User: The target is an (S)-ureidoglycine aminohydrolase cupin domain-containing protein from Alphaproteobacteria: MVGEPKHRTWNVEDDGEGTYAGLWESTPGEWRIEYDEWEFCHIISGEGTVTHDDGTTLRYGPGDAFVLRPGFRGTWRVDLTTRKHYVIRT

The starting binder is a nanobody, numbered sequentially along its chain: QVQLVESGGGLVQAGGSLRLSCAASGFTSSFKSSGWYRQAPGKEREFVAAIRWDGGRTYYADSVKGRFTISRDNAKNTVYLQMNSLKPEDTAVYYCAVSLKPSGRMTGPADYWGQGTQVTVSS

Here is the predicted structure of the unmutated complex.
Amino acid sequence: MVGEPKHRTWNVEDDGEGTYAGLWESTPGEWRIEYDEWEFCHIISGEGTVTHDDGTTLRYGPGDAFVLRPGFRGTWRVDLTTRKHYVIRT
Amino acid sequence: QVQLVESGGGLVQAGGSLRLSCAASGFTSSFKSSGWYRQAPGKEREFVAAIRWDGGRTYYADSVKGRFTISRDNAKNTVYLQMNSLKPEDTAVYYCAVSLKPSGRMTGPADYWGQGTQVTVSS
């Protein structure tokens, strides 16, 4: 984990069957991500980069949307404080 | 209010074992993942292990695989880190952490942190 990123999570859906939705925020930093879940991300604000272990890179900004799927391994770097909506299926 | 209290740290010789405990209180029903991080002097805080609250799936840093085991006691709202075959390189302050977002490796830093417990491994 690089830097001192601070996270906030606010779940607004938890159906007891593996579906979650909510809001998430992180200040700048970089950390490894390893997904067993499916996650839709809609970026409300901020800038950063999600990099797969094969070197493939996704740069995001406000209004962007993307999906991270089971088996994704890589890093998430936040350059500007990021807020996102998410939907997670486990 | 959520509180995380670590215990079980101490001084141990290389090759020895310690068991860390993290007792949680507050709205523990909101927790999705629990884990351990560590920080050696002059180094960045690094991930050690995590466990999901809702299925018990576990994750480990490569440097501790095969030596450390994370587990959870639902009745006590407590997460454990069994540390075996300790090395001087394992010397650090160990922090308990909790995430409200359901993610495998706790996708980055946690929502809540304990105050830490010192582990010192002498050669």

Where do they meet?

Reply: Mostly along the target's strands and nearby loops. Binder CDR3 reaches target His7, Thr9, Trp24 and Ile88, among others, while CDR1 and CDR2 meet target Asp14, Tyr20 and Asp36. All structures and binding outcomes here are computed, not measured.

User: Binder Pro109, in CDR3, packs against target Met1, Pro5, His7 and Trp31, with a backbone hydrogen bond to His7. Is binding preserved in the Pro109→Asn mutant?

Reply: Preserved and improved, by prediction, so it becomes the current lead. Asn109 keeps only the His7 contacts, but binder Gly108 gains a backbone bond to that histidine, and binder Asp111 settles against target Arg8 and Thr9. Removing proline's ring may let the loop fit better.

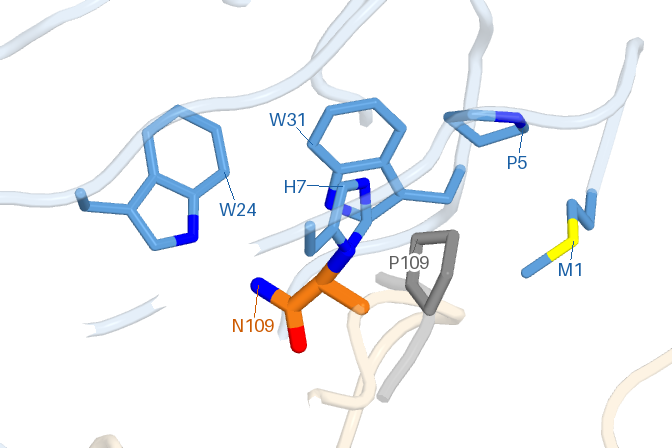
Pro109→Asn near target His7 and Trp31, with the old side chain gray, the new one orange and target residues blue. These views use one predicted model apiece and draw its polar contacts as dashes; some don't hold up in repeat predictions, and the text doesn't count them.

User: Asp111, also in CDR3, rests on target Arg8 and Thr9 and hydrogen-bonds to Thr9's side chain and backbone. Will Asp111→Tyr bind worse?

Reply: Yes, far worse in the prediction, with no reliable pose. A bulky ring probably cannot reproduce the short carboxylate's hydrogen bonds.

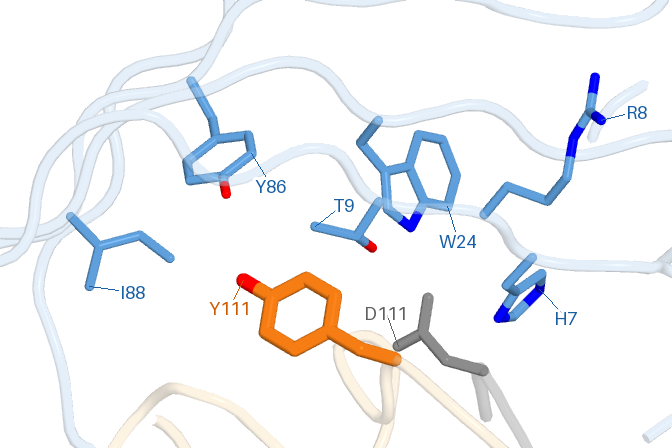
Asp111→Tyr beside target His7, Arg8 and Thr9.

User: CDR3's Pro102 lies against target Tyr20, Ile88 and Thr90. How does Pro102→Ala stack up against the current lead?

Reply: Far behind in predicted binding, and the model cannot place it confidently. Alanine likely offers this largely nonpolar patch too little surface and leaves the loop less rigid.

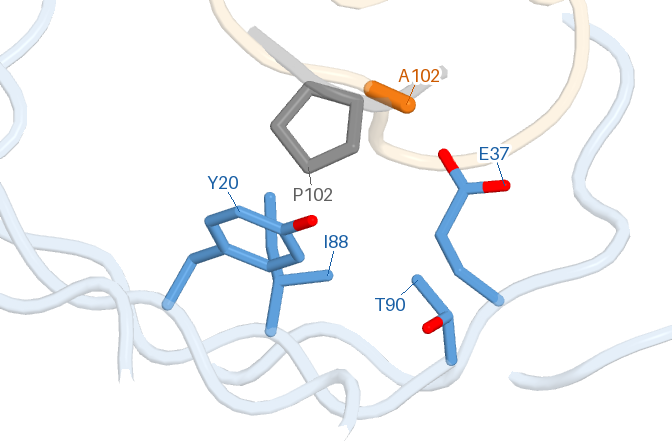
Pro102→Ala laid onto the earlier pose, with target Tyr20, Ile88 and Thr90.

User: True or false: at that same patch, Pro102→Arg would favor binding.

Reply: False; it is predicted to disfavor binding strongly, again without a dependable pose. Since both a smaller and a larger residue lose, proline's particular shape and backbone constraint seem to matter.

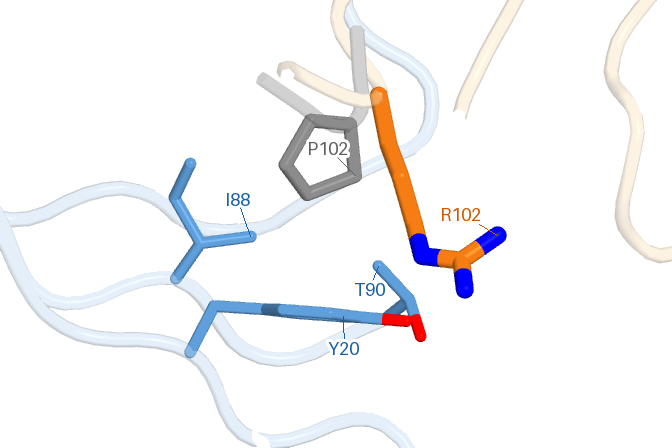
Pro102→Arg laid onto the earlier pose, with target Tyr20, Ile88 and Thr90.

User: Binder Asn109 touches target His7 and bonds to it through the backbone. If the current lead acquires Asn109→Ile, which way does binding move?

Reply: Downward, the model suggests, so Asn109 stays. Isoleucine packs on target His7 and Trp31, but the His7 bond disappears, as does a backbone bond from binder Thr107 to target Trp31. A branched side chain may disturb the loop's alignment.

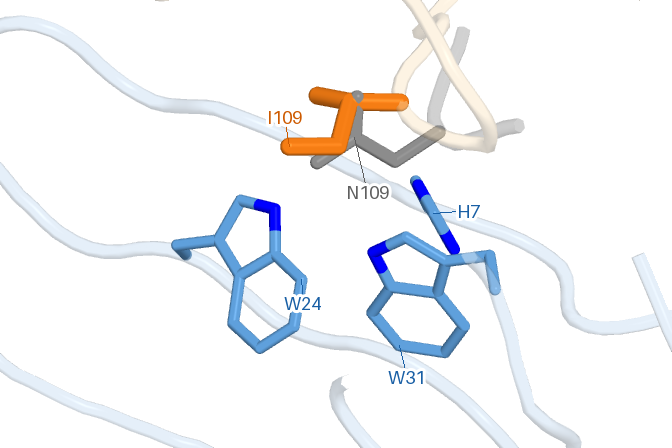
Asn109→Ile among target His7, Trp24 and Trp31.

User: CDR3's Leu100 packs on target Thr9 and has a backbone bond to target Asn11, while binder Asn109 still holds target His7. Classify the effect of Leu100→Asn with Asn109→Gly as increased, decreased or unchanged binding.

Reply: Increased, as computed, and the current lead takes both. Asn100 packs on target Thr9 and bonds to its backbone, while Gly109 only grazes target His7. Binder Arg45, Asp54 and Thr107 gain hydrogen bonds to target Met1, Tyr20 and Glu34, respectively, though binder Gly108 and Asp111 each lose one. This mutant alone cannot tell us which substitution helps.

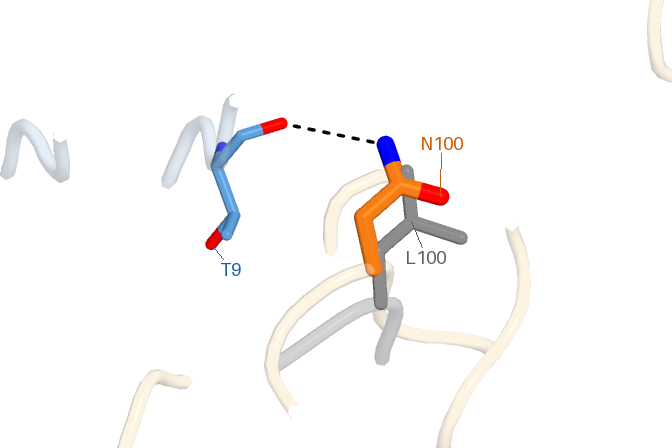
Leu100→Asn beside target Thr9.

User: CDR3's Thr107 packs on target Ile33 and Tyr35, bonds to target Glu34's backbone, and uses its own backbone to bond to target Trp31. Is binding preserved with Thr107→Ala?

Reply: Yes, and predicted to improve, so Ala107 joins the current lead. It keeps the packing and the Trp31 bond. The Glu34 bond goes, as does a salt bridge from binder Arg52 to target Asp36. Those losses don't explain a gain; perhaps a methyl group simply fits more comfortably.

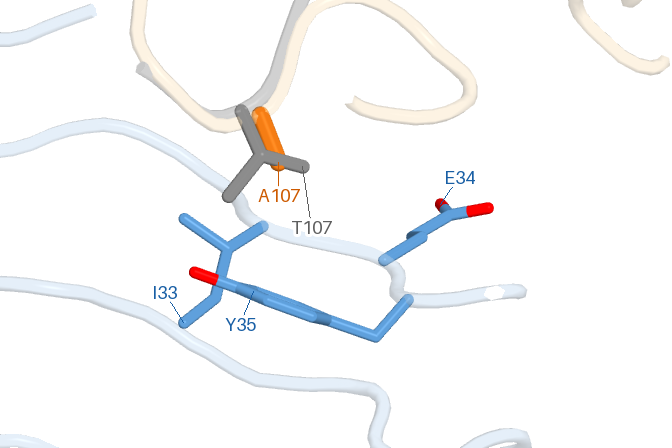
Thr107→Ala against target Ile33, Glu34 and Tyr35.

User: Arg52, in CDR2, now only brushes target Tyr20 and Thr90. Is Arg52→Thr going to bind worse?

Reply: Yes, much worse, according to the model, and it is dropped. Thr52 makes no lasting target contact, although binder Asp111 regains a bond to target Thr9. Arginine's reach and charge may matter near target Asp36, which it bridges in the previous lead.

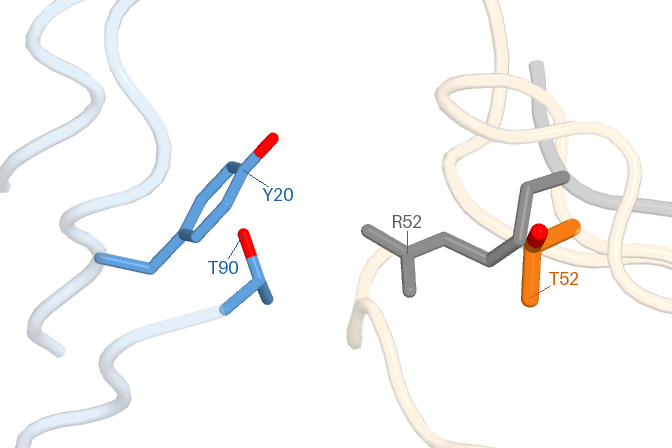
Arg52→Thr near target Tyr20 and Thr90.

User: In CDR3, Ser103 skims target Glu37, and Gly108 makes a backbone bond to target Trp24. How does Ser103→Tyr with Gly108→Ile compare with the current lead?

Reply: Its predicted binding falls far behind, and no convincing pose emerges. Both substitutions add bulk and could crowd the loop, but their effects cannot be separated here.

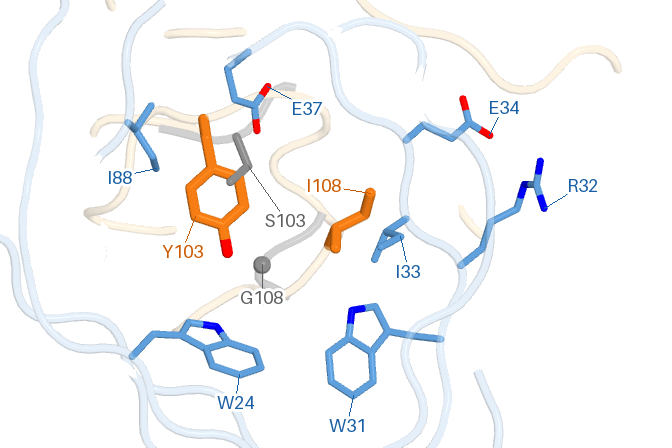
Ser103→Tyr and Gly108→Ile laid onto the earlier pose, with target Trp24, Trp31 and Glu37.

User: Binder Ala107 sits on target Ile33 and Tyr35, its backbone bonded to target Trp31. True or false: Ala107→Leu would favor binding.

Reply: False; the model expects a large loss. Leucine packs along target Arg32, Ile33 and Glu34, giving up Tyr35 and the Trp31 bond. Binder Gly108 and Asn100 also lose their bonds to target Trp24 and Thr9. With alanine ahead of both threonine and leucine, space here looks tight.

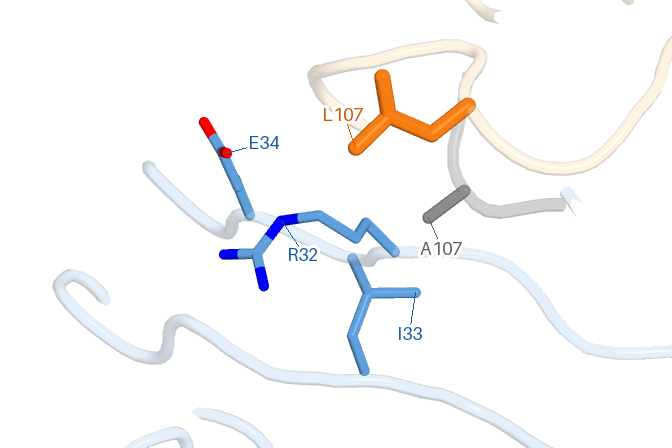
Ala107→Leu, the old binder laid onto the new pose, with target Arg32, Ile33 and Glu34.

User: In the current lead, binder Pro102 rests on target Tyr20 and Ile88. Which direction would Pro102→Arg move binding in this background?

Reply: Steeply downward, the prediction says, with no trustworthy pose. The intervening substitutions don't rescue arginine, whose long, charged side chain probably suits this patch poorly.

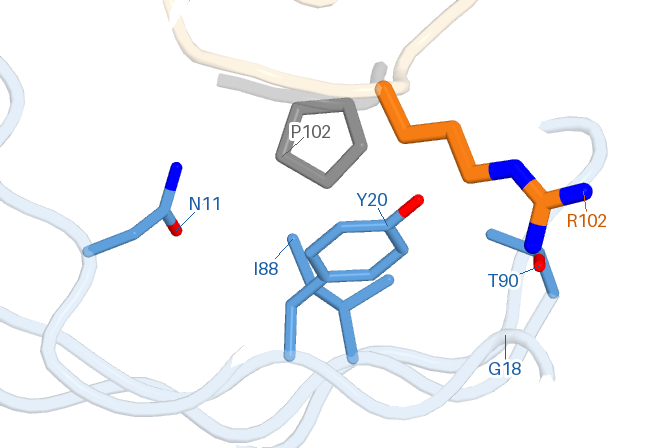
Pro102→Arg laid onto the earlier pose, with target Asn11, Tyr20 and Ile88.

User: Binder Gly109 makes only a glancing contact with target His7. Does Gly109→Asn leave binding increased, decreased or unchanged?

Reply: Greatly decreased, by prediction, so glycine stays. Asn109 packs on target His7 and hydrogen-bonds to target Trp24, but binder Gly108 loses its own Trp24 bond, and binder Ala107 comes off target Ile33 and Tyr35. Asparagine beats proline in the starting design, yet here its side chain seems to dislodge its neighbors.

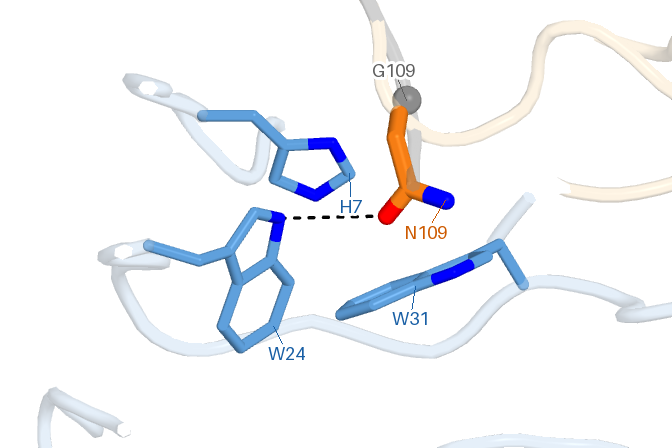
Gly109→Asn among target His7, Trp24 and Trp31.

User: Binder Asn100 packs on target Thr9, bonds to its backbone, and has a backbone bond to target Asn11. Is binding preserved in the Asn100→Leu mutant?

Reply: Preserved and improved in the model, making this the current lead. Leucine keeps the Thr9 packing and the Asn11 bond. Binder Arg52 regains its salt bridge to target Asp36, and binder Asp111 its bond to target Thr9. Nonpolar packing appears sufficient here, which suggests that Gly109 drives the earlier double mutant's gain.

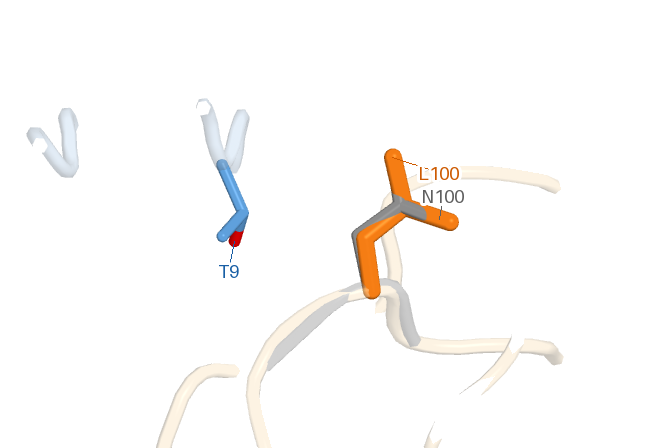
Asn100→Leu beside target Thr9.

User: CDR2's Asp54 makes only faint contact with target Tyr20 and Thr90. Will Asp54→Tyr bind worse?

Reply: Yes, predicted binding is far worse, and the pose becomes uncertain. Such faint contacts don't explain the loss, though the ring may lack room or reshape CDR2.

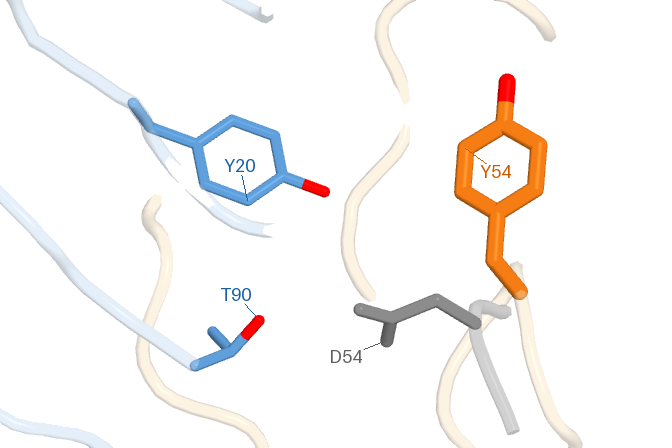
Asp54→Tyr laid onto the earlier pose, with target Tyr20 and Thr90.

User: CDR3's Ala110 scarcely reaches target His7. Where does Ala110→His stand against the current lead?

Reply: Far behind it in computed binding. His110 hardly reaches the target either, while binder Ala107 loses its packing on target Tyr35, and binder Asp111 on target Thr9. The effect is probably indirect, through the loop's shape.

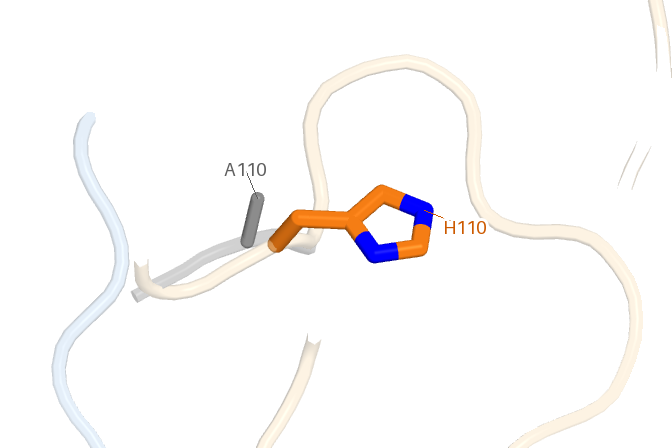
Ala110→His, with no target residue close enough to be drawn.

User: Binder Gly108 bonds to target Trp24 through its backbone. True or false: Gly108→Ala would favor binding.

Reply: False; binding is predicted to suffer badly. Alanine packs on target Trp31, but the Trp24 bond is gone. Even a methyl group may prevent the close approach or backbone shape that glycine allows.

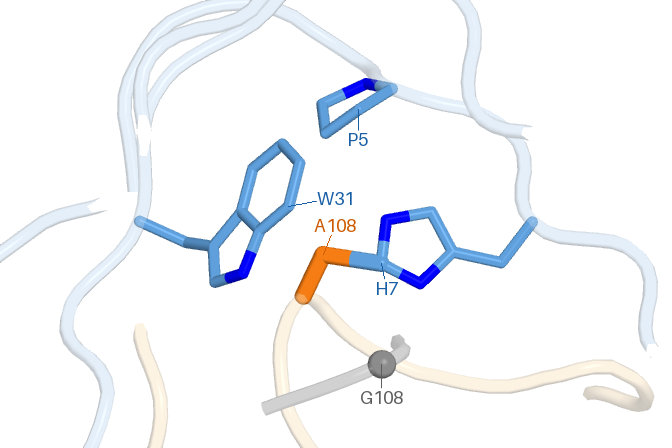
Gly108→Ala, the old binder laid onto the new pose, with target Pro5, His7 and Trp31.

User: Which design is best overall?

Reply: The one carrying Thr107→Ala and Pro109→Gly, with its original Leu100 restored. It has a confidently modelled interface and far better predicted binding than the start: QVQLVESGGGLVQAGGSLRLSCAASGFTSSFKSSGWYRQAPGKEREFVAAIRWDGGRTYYADSVKGRFTISRDNAKNTVYLQMNSLKPEDTAVYYCAVSLKPSGRMAGGADYWGQGTQVTVSS

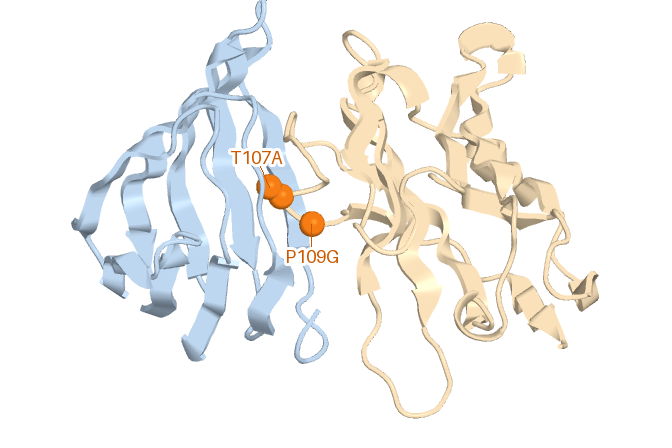
The final complex, with the target pale blue, the binder pale orange and side chains that differ from the start as orange spheres.

User: What does this target want from a binder?

Reply: The predictions favor a CDR3 with small residues from 107 to 110. Binder Ala107 fits target Ile33 and Tyr35, while the backbones of Ala107 and Gly108 bond to target Trp31 and Trp24. Glycine does best at 109, and alanine beats histidine at 110.

They also favor nonpolar Leu100 against target Thr9, rigid Pro102 against target Tyr20 and Ile88, and the short carboxylate of Asp111 bonded to target Thr9. In CDR2, they favor keeping Asp54 and the long, positive Arg52, which pairs with target Asp36.

Binder Lys32, Arg57, Lys101 and Arg105 form modelled salt bridges with target Asp14, Asp36, Glu39 and Glu34, respectively, though no mutant tests them.

What the predictions disfavor is replacing Pro102, shortening Arg52, placing tyrosine at 54 or 111, or adding bulk from 107 to 110, where a new side-chain contact often comes at the cost of a backbone hydrogen bond.